Nanobody mutants against the DnaA C-terminal domain

The target is a bacterial chromosomal replication initiator DnaA C-terminal domain-containing protein.

Target sequence: MSIDQVLSAVSEHTGVSVDRIIGKRRDQATAEARRIAMYMLREDAHLTSTRVGQAIGGKDHSTVLYAQKRFEQLMEIDSSKRDHLAAIRNILTRSRRVPTQAH

Starting nanobody, numbered sequentially along the chain: DVQLVESGGGLVNPGGSLRLSCAASGRTFSIKASGWFRQAPGKEREFVVAIRRDGKTLDAVSLEGRFTISRDNAKNTVYLQINSLRPEDTAVYYCASSVFDIPFDDILADDMDYWGQGTLVTVSS

Structure prediction before any mutation:
């Protein structure tokens, strides 16, 4: 599972463009999408926190680790967080099954 | 275990200034960051400014530096100075605090552990 696949799936679900997810904007919608992306790059793509930080606008690895821990905590008390994650994972599963031009 | 009470909201003219206060009580030693959020009618609550225990601050870039946070540790109070008020600044302003060391990158409402009840700021049009 690639960085681009995860970012595209988060972008599709949230409506936040990939350029904004990896950019520097801090509005609520962009910051939330970015946090989901950091979590999934750690959990679903199995990237190191350093590599995730590089992919998401040059964030320090400690920012990535915090985002991962906080999202896990929030999922325990807020079902909407779990629902967002499940929906994005469904997009990834559908994207992997649909024939596309691979390189 | 922490209680936050905002004050200082009201009706102001465009171009004016306002200072909001947020008094903290209870287990205030656990607070590692304090900040202000706002919620305009029909919008999601959004980050305005924050201050860490070490005194470092972060503000929302879109607010163009018009919002300044300060702290009086002796009174367990943080202040929000709002300058050059515009009608789009009309919102309920919330004080919030966190017991976590939040990296000063993205700050979301989800990062905050305690909230005040809010104080209304109305900027006449």
């Amino acid at each position: 599972m690639s960085i681009d696949q995860v970012l595209s799936a988060v972008s599709e679900h949230t409506g936040v463009s990939v350029d904004r997810i990896i950019g520097k904007r801090r509005d609520q919608a962009t910051a939330e999408a970015r946090r989901i992306a950091m979590y999934m790059l750690r959990e679903d793509a199995h990237l190191t926190s350093t590599r995730v930080g590089q992919a998401i606008g040059g964030k320090d690895h400690s920012t990535v680790l915090y985002a991962q821990k906080r999202f896990e905590q929030l999922m325990e008390i807020d079902s909407s967080k779990r629902d967002h994650l499940a929906a994005i994972r469904n997009i990834l599963t559908r994207s992997r099954r649909v024939p596309t031009q691979a390189h | 275990d922490v209680q936050l009470v905002e004050s200082g909201g009201g009706l102001v003219n465009p171009g004016g200034s306002l200072r909001l206060s947020c008094a903290a009580s209870g287990r205030t030693f656990s607070i590692k960051a304090s900040g202000w959020f706002r919620q305009a009618p029909g919008k999601e609550r959004e980050f305005v400014v924050a201050i860490r225990r070490d005194g470092k601050t972060l503000d929302a870039v879109s607010l163009e530096g018009r919002f300044t946070i300060s702290r009086d540790n002796a009174k367990n109070t943080v202040y929000l100075q709002i300058n050059s008020l515009r009608p789009e600044d009309t919102a309920v302003y919330y004080c919030a605090s966190s017991v976590f060391d939040i990296p000063f990158d993205d700050i979301l409402a989800d990062d905050m552990d305690y909230w005040g009840q809010g104080t209304l700021v109305t900027v006449s049009s």

All structures and binding outcomes here are computational predictions, and none has been checked by experiment.

1. L108I, in the binder's CDR3, is predicted to be advantageous. Like the leucine, isoleucine lies against the helical target residues Q28, A31, E32 and R35, while binder D105 loses a hydrogen bond to target T63. The contacts do not explain the gain, though a β-branched side chain may fit this surface more closely. The mutant replaces the starting sequence as the working design.

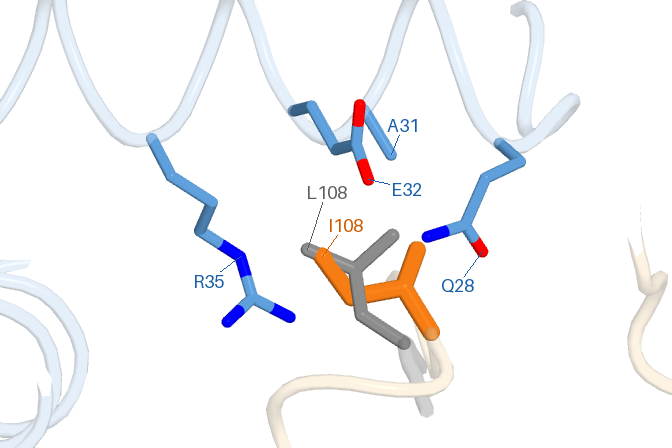
L108I beside target Q28, A31, E32 and R35, with the old side chain in gray, the new one in orange and target residues in blue. Dashes in these pictures mark polar contacts in a single prediction; some don't hold up in repeat predictions, and the text doesn't count them.

2. With P103Q in CDR3, computed binding goes down. Proline rests against target T63 and Y66, whereas glutamine only grazes them and S62. Binder F104 gains contact with target R35 and T63, but binder D111 no longer lies against Y66. The compact proline ring probably both fills this spot and steadies the loop, and it is retained.

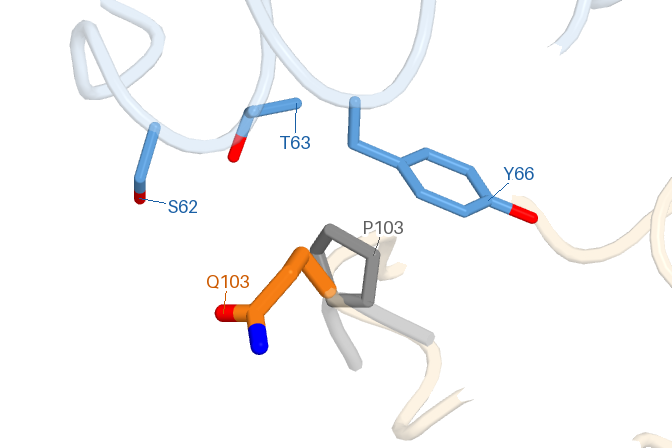
P103Q with target S62, T63 and Y66.

3. I108H is predicted to be severely damaging. The mutant cannot be placed reliably on the target, so its contacts are unknown. A flat, polar imidazole is presumably a poor substitute for an aliphatic group against target A31 and the hydrocarbon portions of Q28, E32 and R35. Isoleucine stays.

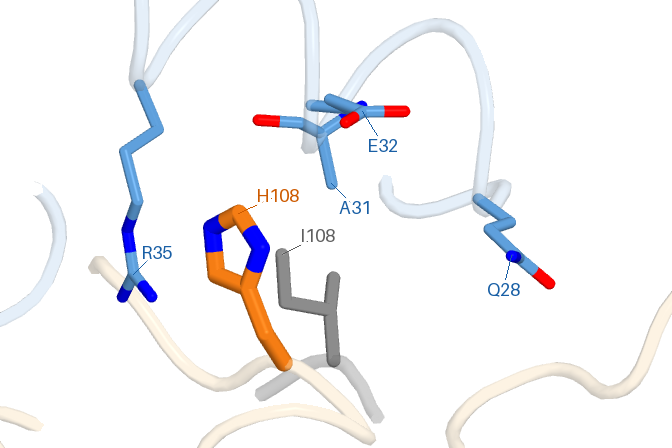
I108H with target Q28, A31, E32 and R35.

4. Computed binding falls sharply for D59V/F100Y/D111A, and no dependable complex is obtained. In the working design, binder D59 in CDR2 only brushes target R26, and F100 in CDR3 leans on target Q73. D111, also in CDR3, forms a salt bridge with target R35 and both hydrogen-bonds to and lies against Y66. Alanine can supply neither polar interaction, making it the likeliest cause, although this mutant cannot separate the edits. All are discarded.

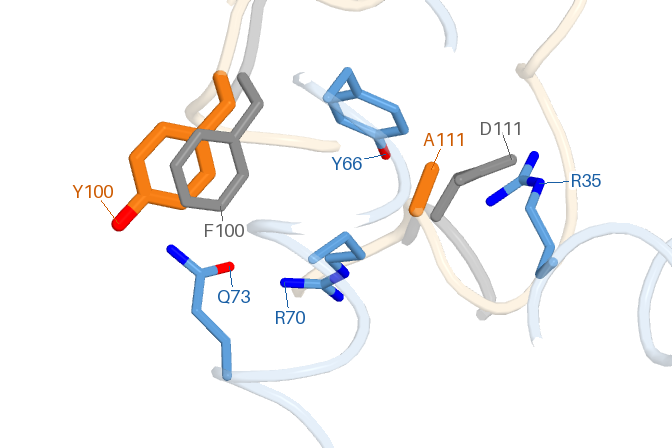
D111A and F100Y laid onto the working design's pose, with target R35, Y66, R70 and Q73.

5. D101A is predicted to be tolerated, with computed binding essentially unchanged. This CDR3 aspartate has only glancing contact with target Y66, and alanine has no consistent partner. The hydrogen bond from binder D105 to target T63 returns without evident benefit. The charge at position 101 appears dispensable, but the edit offers no gain and is not adopted.

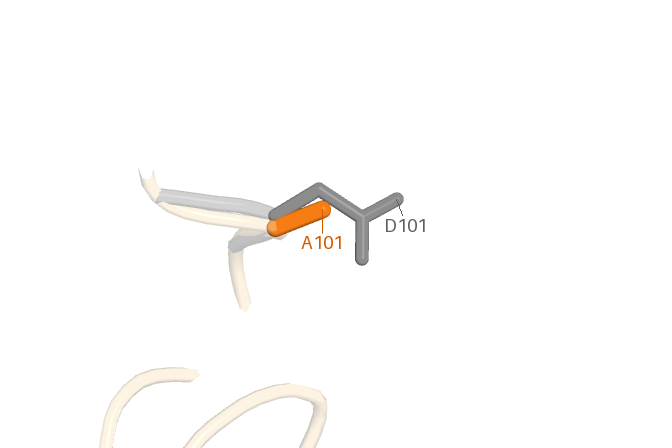
D101A, with no target residue near enough to be drawn.

6. The CDR3 mutant F100T/D106W/D113Y is predicted to be highly damaging. Binder D106 forms salt bridges with target R34 and K59. Tryptophan gives these up, although it keeps the backbone hydrogen bond to R35 and spreads over R26, A31, R34, R35, M38, K59 and T63. Tyrosine at 113 likewise replaces a salt bridge to target R70 with simple packing, and threonine at 100 leaves Q73 and just reaches Y66. No edit is isolated, but added bulk seems not to repay lost charge pairing on this basic surface. The working design is unchanged.

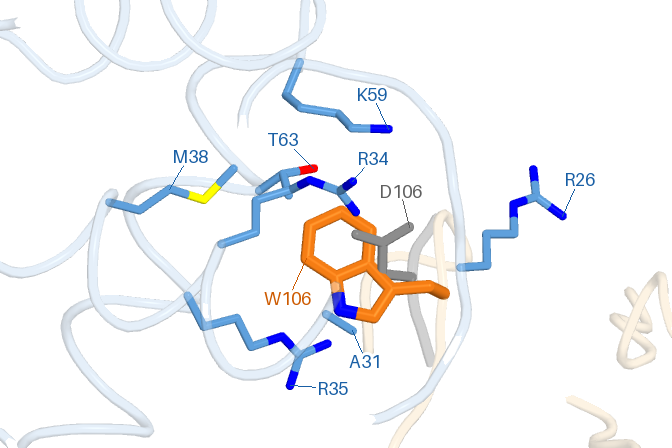
D106W with target R26, A31, R34, R35, M38, K59 and T63.

7. L58Q/P103N/D111L sends computed binding far down and leaves no trustworthy docked structure. Binder L58, in CDR2, has little contact with target R26 to lose. The other edits remove the proline that sits against target T63 and Y66 and the carboxylate that engages R35 and Y66. Either could contribute, in line with mutants 2 and 4, and none of the edits is kept.

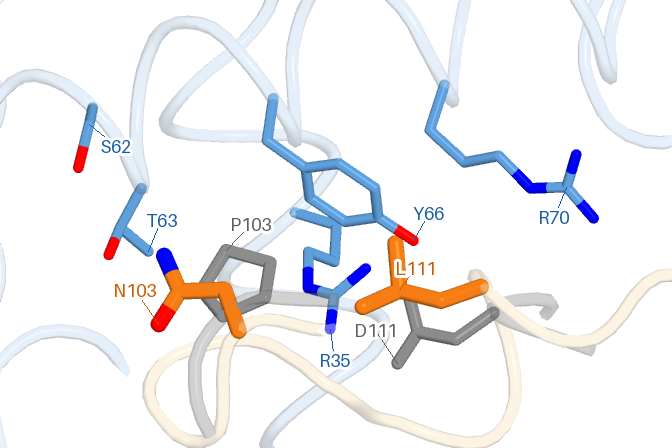
D111L and P103N laid onto the working design's pose, with target R35, S62, T63, Y66 and R70.

8. D110N, in CDR3, is predicted to be severely damaging. The aspartate forms a salt bridge with target K81, touches L74 and makes a backbone hydrogen bond with R70, while also lying near the acidic E32. Asparagine has almost the same shape and would relieve that repulsion, yet the mutant finds no reliable binding position. The negative charge, probably through its pairing with K81, seems worth much more than it costs. D110 remains.

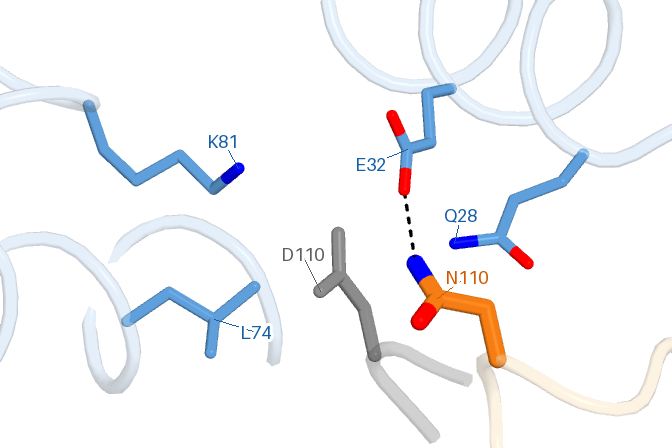
D110N with target Q28, E32, L74 and K81.

9. For F100Y/P103V/A109H, all in CDR3, computed binding goes down. Valine preserves the proline's contacts with target T63 and Y66, but tyrosine at 100 only skims R70 and Q73, where phenylalanine rests against Q73. Histidine at 109 keeps the alanine's backbone hydrogen bond to target Q28, and adds packing there and hydrogen bonds to Q28 and E32. Looser contact at 100 or lost rigidity at 103 might outweigh these additions, but the cause is unresolved. The mutant is set aside.

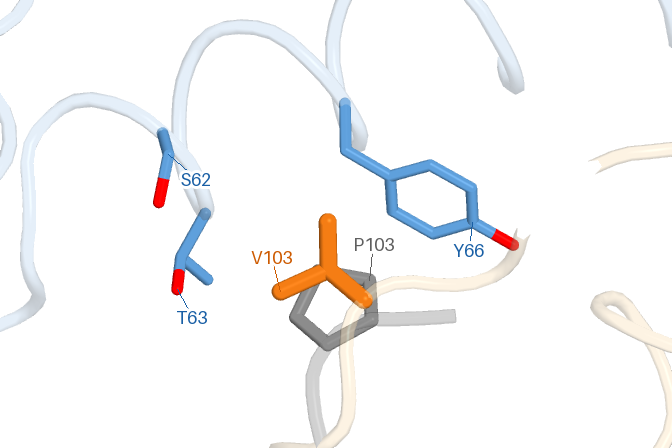
P103V with target S62, T63 and Y66.

10. L58S/D105E/A109R is predicted to be tolerated, leaving computed binding about level. Serine at 58 is as marginal to target R26 as leucine. Glutamate at 105 retains the backbone hydrogen bond to R26 and the contact with K59, but exchanges the K59 salt bridge for packing and a hydrogen bond at T63. Arginine at 109 loses the backbone hydrogen bond to target Q28, lies along that residue instead and pairs with E32. These positions may be permissive, or gains and losses may cancel. The edits are not carried forward.

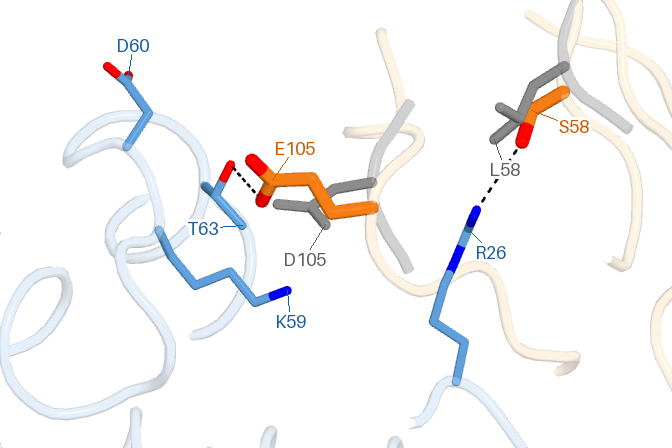
D105E and L58S with target R26, K59, D60 and T63.

11. Computed binding drops steeply with D111G, which yields no credible complex. This edit isolates a position previously altered only in combination. Glycine removes the side chain that engages target R35 and Y66, and may also loosen the loop. The result supports the suspicion that losing D111 harms mutants 4 and 7, and the aspartate is kept.

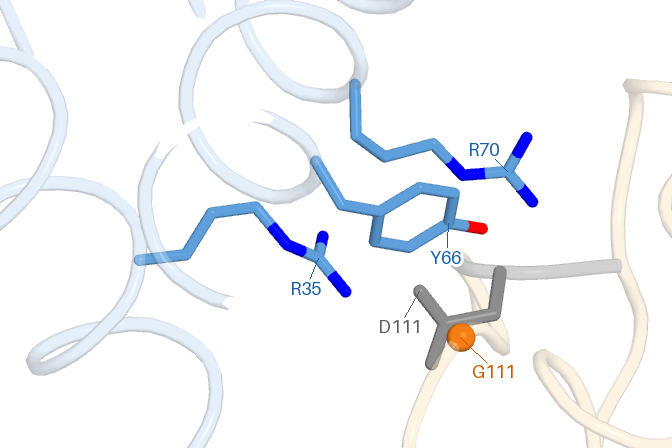
D111G with target R35, Y66 and R70.

12. D111E is predicted to be very damaging, again without a reliable placement on the target. Glutamate preserves the charge but extends the side chain by a methylene. Charge alone is therefore insufficient, and the site probably needs the carboxylate at aspartate's exact reach to meet both target R35 and Y66. The working design stands.

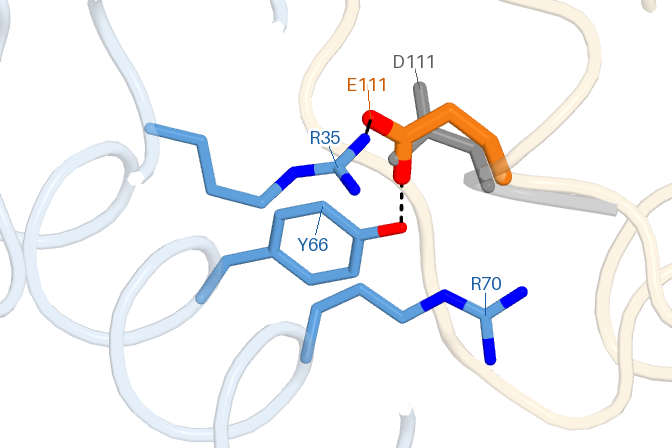
D111E with target R35, Y66 and R70.

13. With K56S/D101I/M112F, computed binding goes up. Neither lysine nor serine at CDR2 position 56 holds a contact with the target, and isoleucine at 101 only brushes Y66, as aspartate does. In CDR3, methionine at 112 scarcely reaches target R70, whereas the phenylalanine residue makes a backbone hydrogen bond with it. Binder F104 also settles against target R35, M38 and T63, while binder D105 and D106 lose their salt bridges to K59. A subtly reshaped loop could account for the gain, but no single edit can be credited. All three enter the working design.

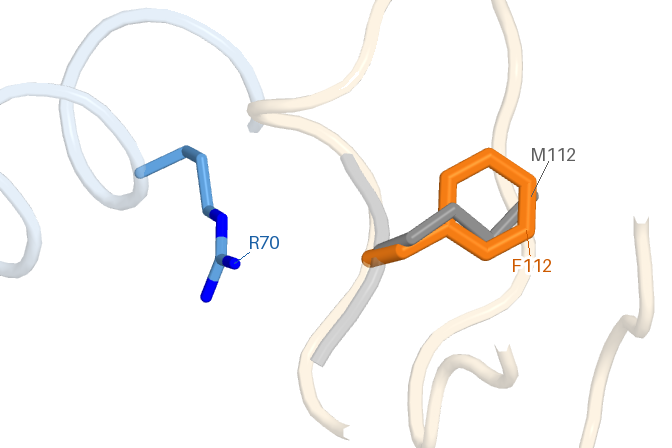
M112F with target R70.

14. I102P, in CDR3, is predicted to be strongly damaging. Both residues make only fleeting contact with target Y66, so the effect is probably indirect. Binder F104 withdraws from target R35, M38 and T63, although binder D105, I108 and D111 gain contact with K59, A31 and Y66, respectively. A proline directly before P103 may force an unsuitable backbone conformation. The edit is rejected.

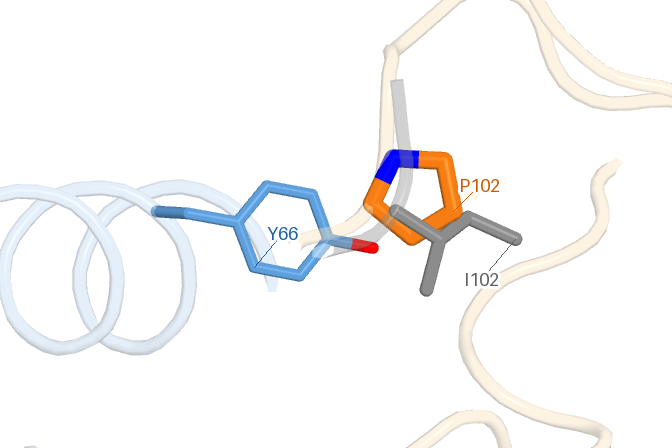
I102P with target Y66.

15. D106E is predicted to be advantageous. Aspartate in the working design pairs with target R34 and R35, whereas glutamate pairs with R34 and K59. Contacts with R26 and A31 and the backbone hydrogen bond to R35 persist, and binder F104 gains contact with K59. In contrast to position 111, the longer acid appears to suit this site, perhaps because it better spans the helical R34 and the loop residue K59. E106 joins the working design.

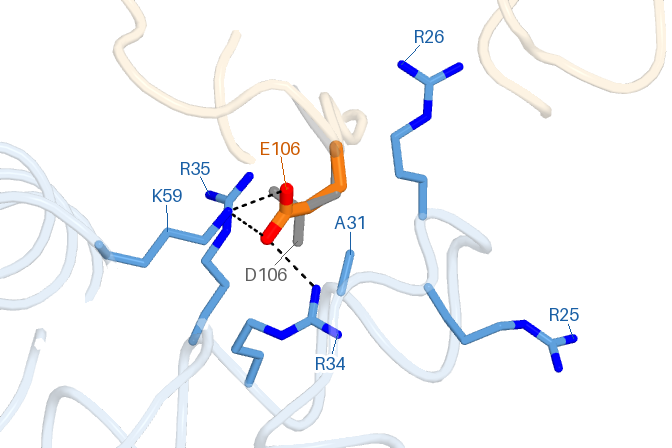
D106E with target R25, R26, A31, R34, R35 and K59.

16. F104I, in CDR3, is predicted to be tolerated, with no appreciable change in computed binding. Phenylalanine covers target R35, M38, K59, T63, Y66 and A67, while isoleucine reaches only T63 and Y66. Binder D59 loses a backbone hydrogen bond to target R26, and P103 loses contact with T63. Binder framework residue E44 now touches target Q28 and hydrogen-bonds to its backbone, though near the acidic D27. Either this compensates, or the ring's broad footprint matters less than it appears to. Phenylalanine is retained.

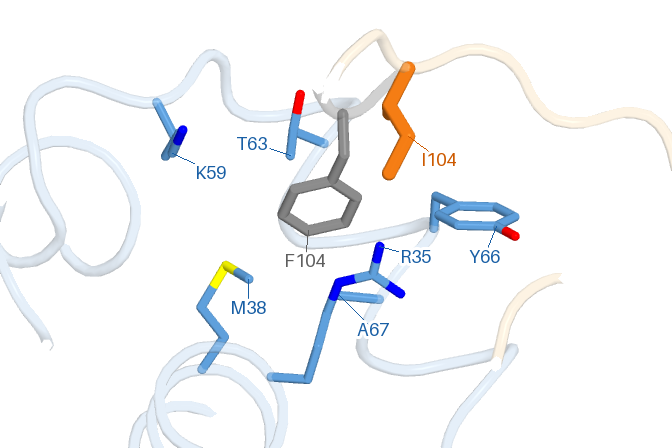
F104I with target R35, M38, K59, T63, Y66 and A67.

17. Computed binding goes down markedly for L58M/I102L/P103I. Methionine at 58 remains peripheral to target R26, leucine at 102 loses even the faint contact with Y66, and isoleucine at 103 meets Y66 but not T63. Binder F104 leaves target R35 and M38, and binder D59 loses its backbone hydrogen bond to R26. A restored salt bridge from binder D105 to target K59 does not make up the loss. Disturbance of the 102–103 segment is a plausible cause, though the edits are not separated, and none is adopted.

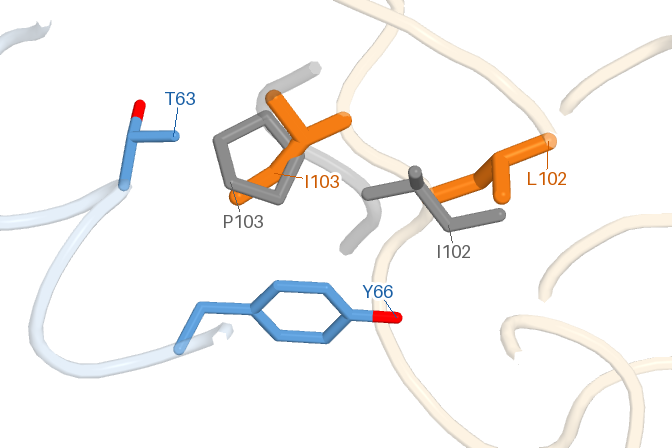
P103I and I102L with target T63 and Y66.

The best design overall is mutant 15, which carries K56S/D101I/D106E/L108I/M112F. Its computed binding is far above that of the starting nanobody, and its interface is predicted with confidence.

Final sequence: DVQLVESGGGLVNPGGSLRLSCAASGRTFSIKASGWFRQAPGKEREFVVAIRRDGSTLDAVSLEGRFTISRDNAKNTVYLQINSLRPEDTAVYYCASSVFIIPFDEIIADDFDYWGQGTLVTVSS

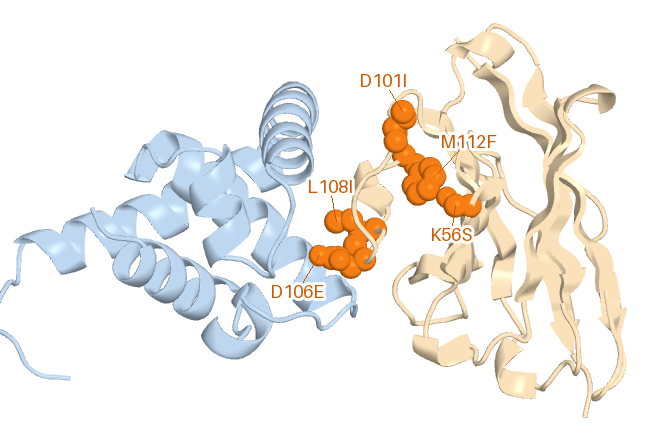
The final complex, with the target in pale blue, the binder in pale orange and side chains that differ from the start as orange spheres.

The predictions favor an acidic CDR3 whose carboxylates are matched to the target's basic residues. Binder position 111 calls for aspartate specifically, facing target R35 and Y66, and position 110 for a negative charge facing K81. Position 106 does better with glutamate, which reaches R34 and K59. D113 pairs with target R70 and is best preserved, although it is never changed alone.

Among the nonpolar positions, the predictions favor isoleucine at 108 against target Q28, E32 and R35, proline at 103 against T63 and Y66, and isoleucine beside it at 102. Position 104 accepts either phenylalanine or isoleucine. F100 rests on target Q73, and every mutant replacing it fares worse, though always with other edits present. S56, I101 and F112 are supported only as a set, and positions 58, 101, 105 and 109 appear to allow some variation.

The changes to avoid are neutralizing D110, lengthening or removing the side chain of D111, and placing histidine at 108, proline at 102 or glutamine at 103. Trading salt bridges for aromatic bulk also looks unfavorable, and extra contacts alone do not reliably raise predicted binding.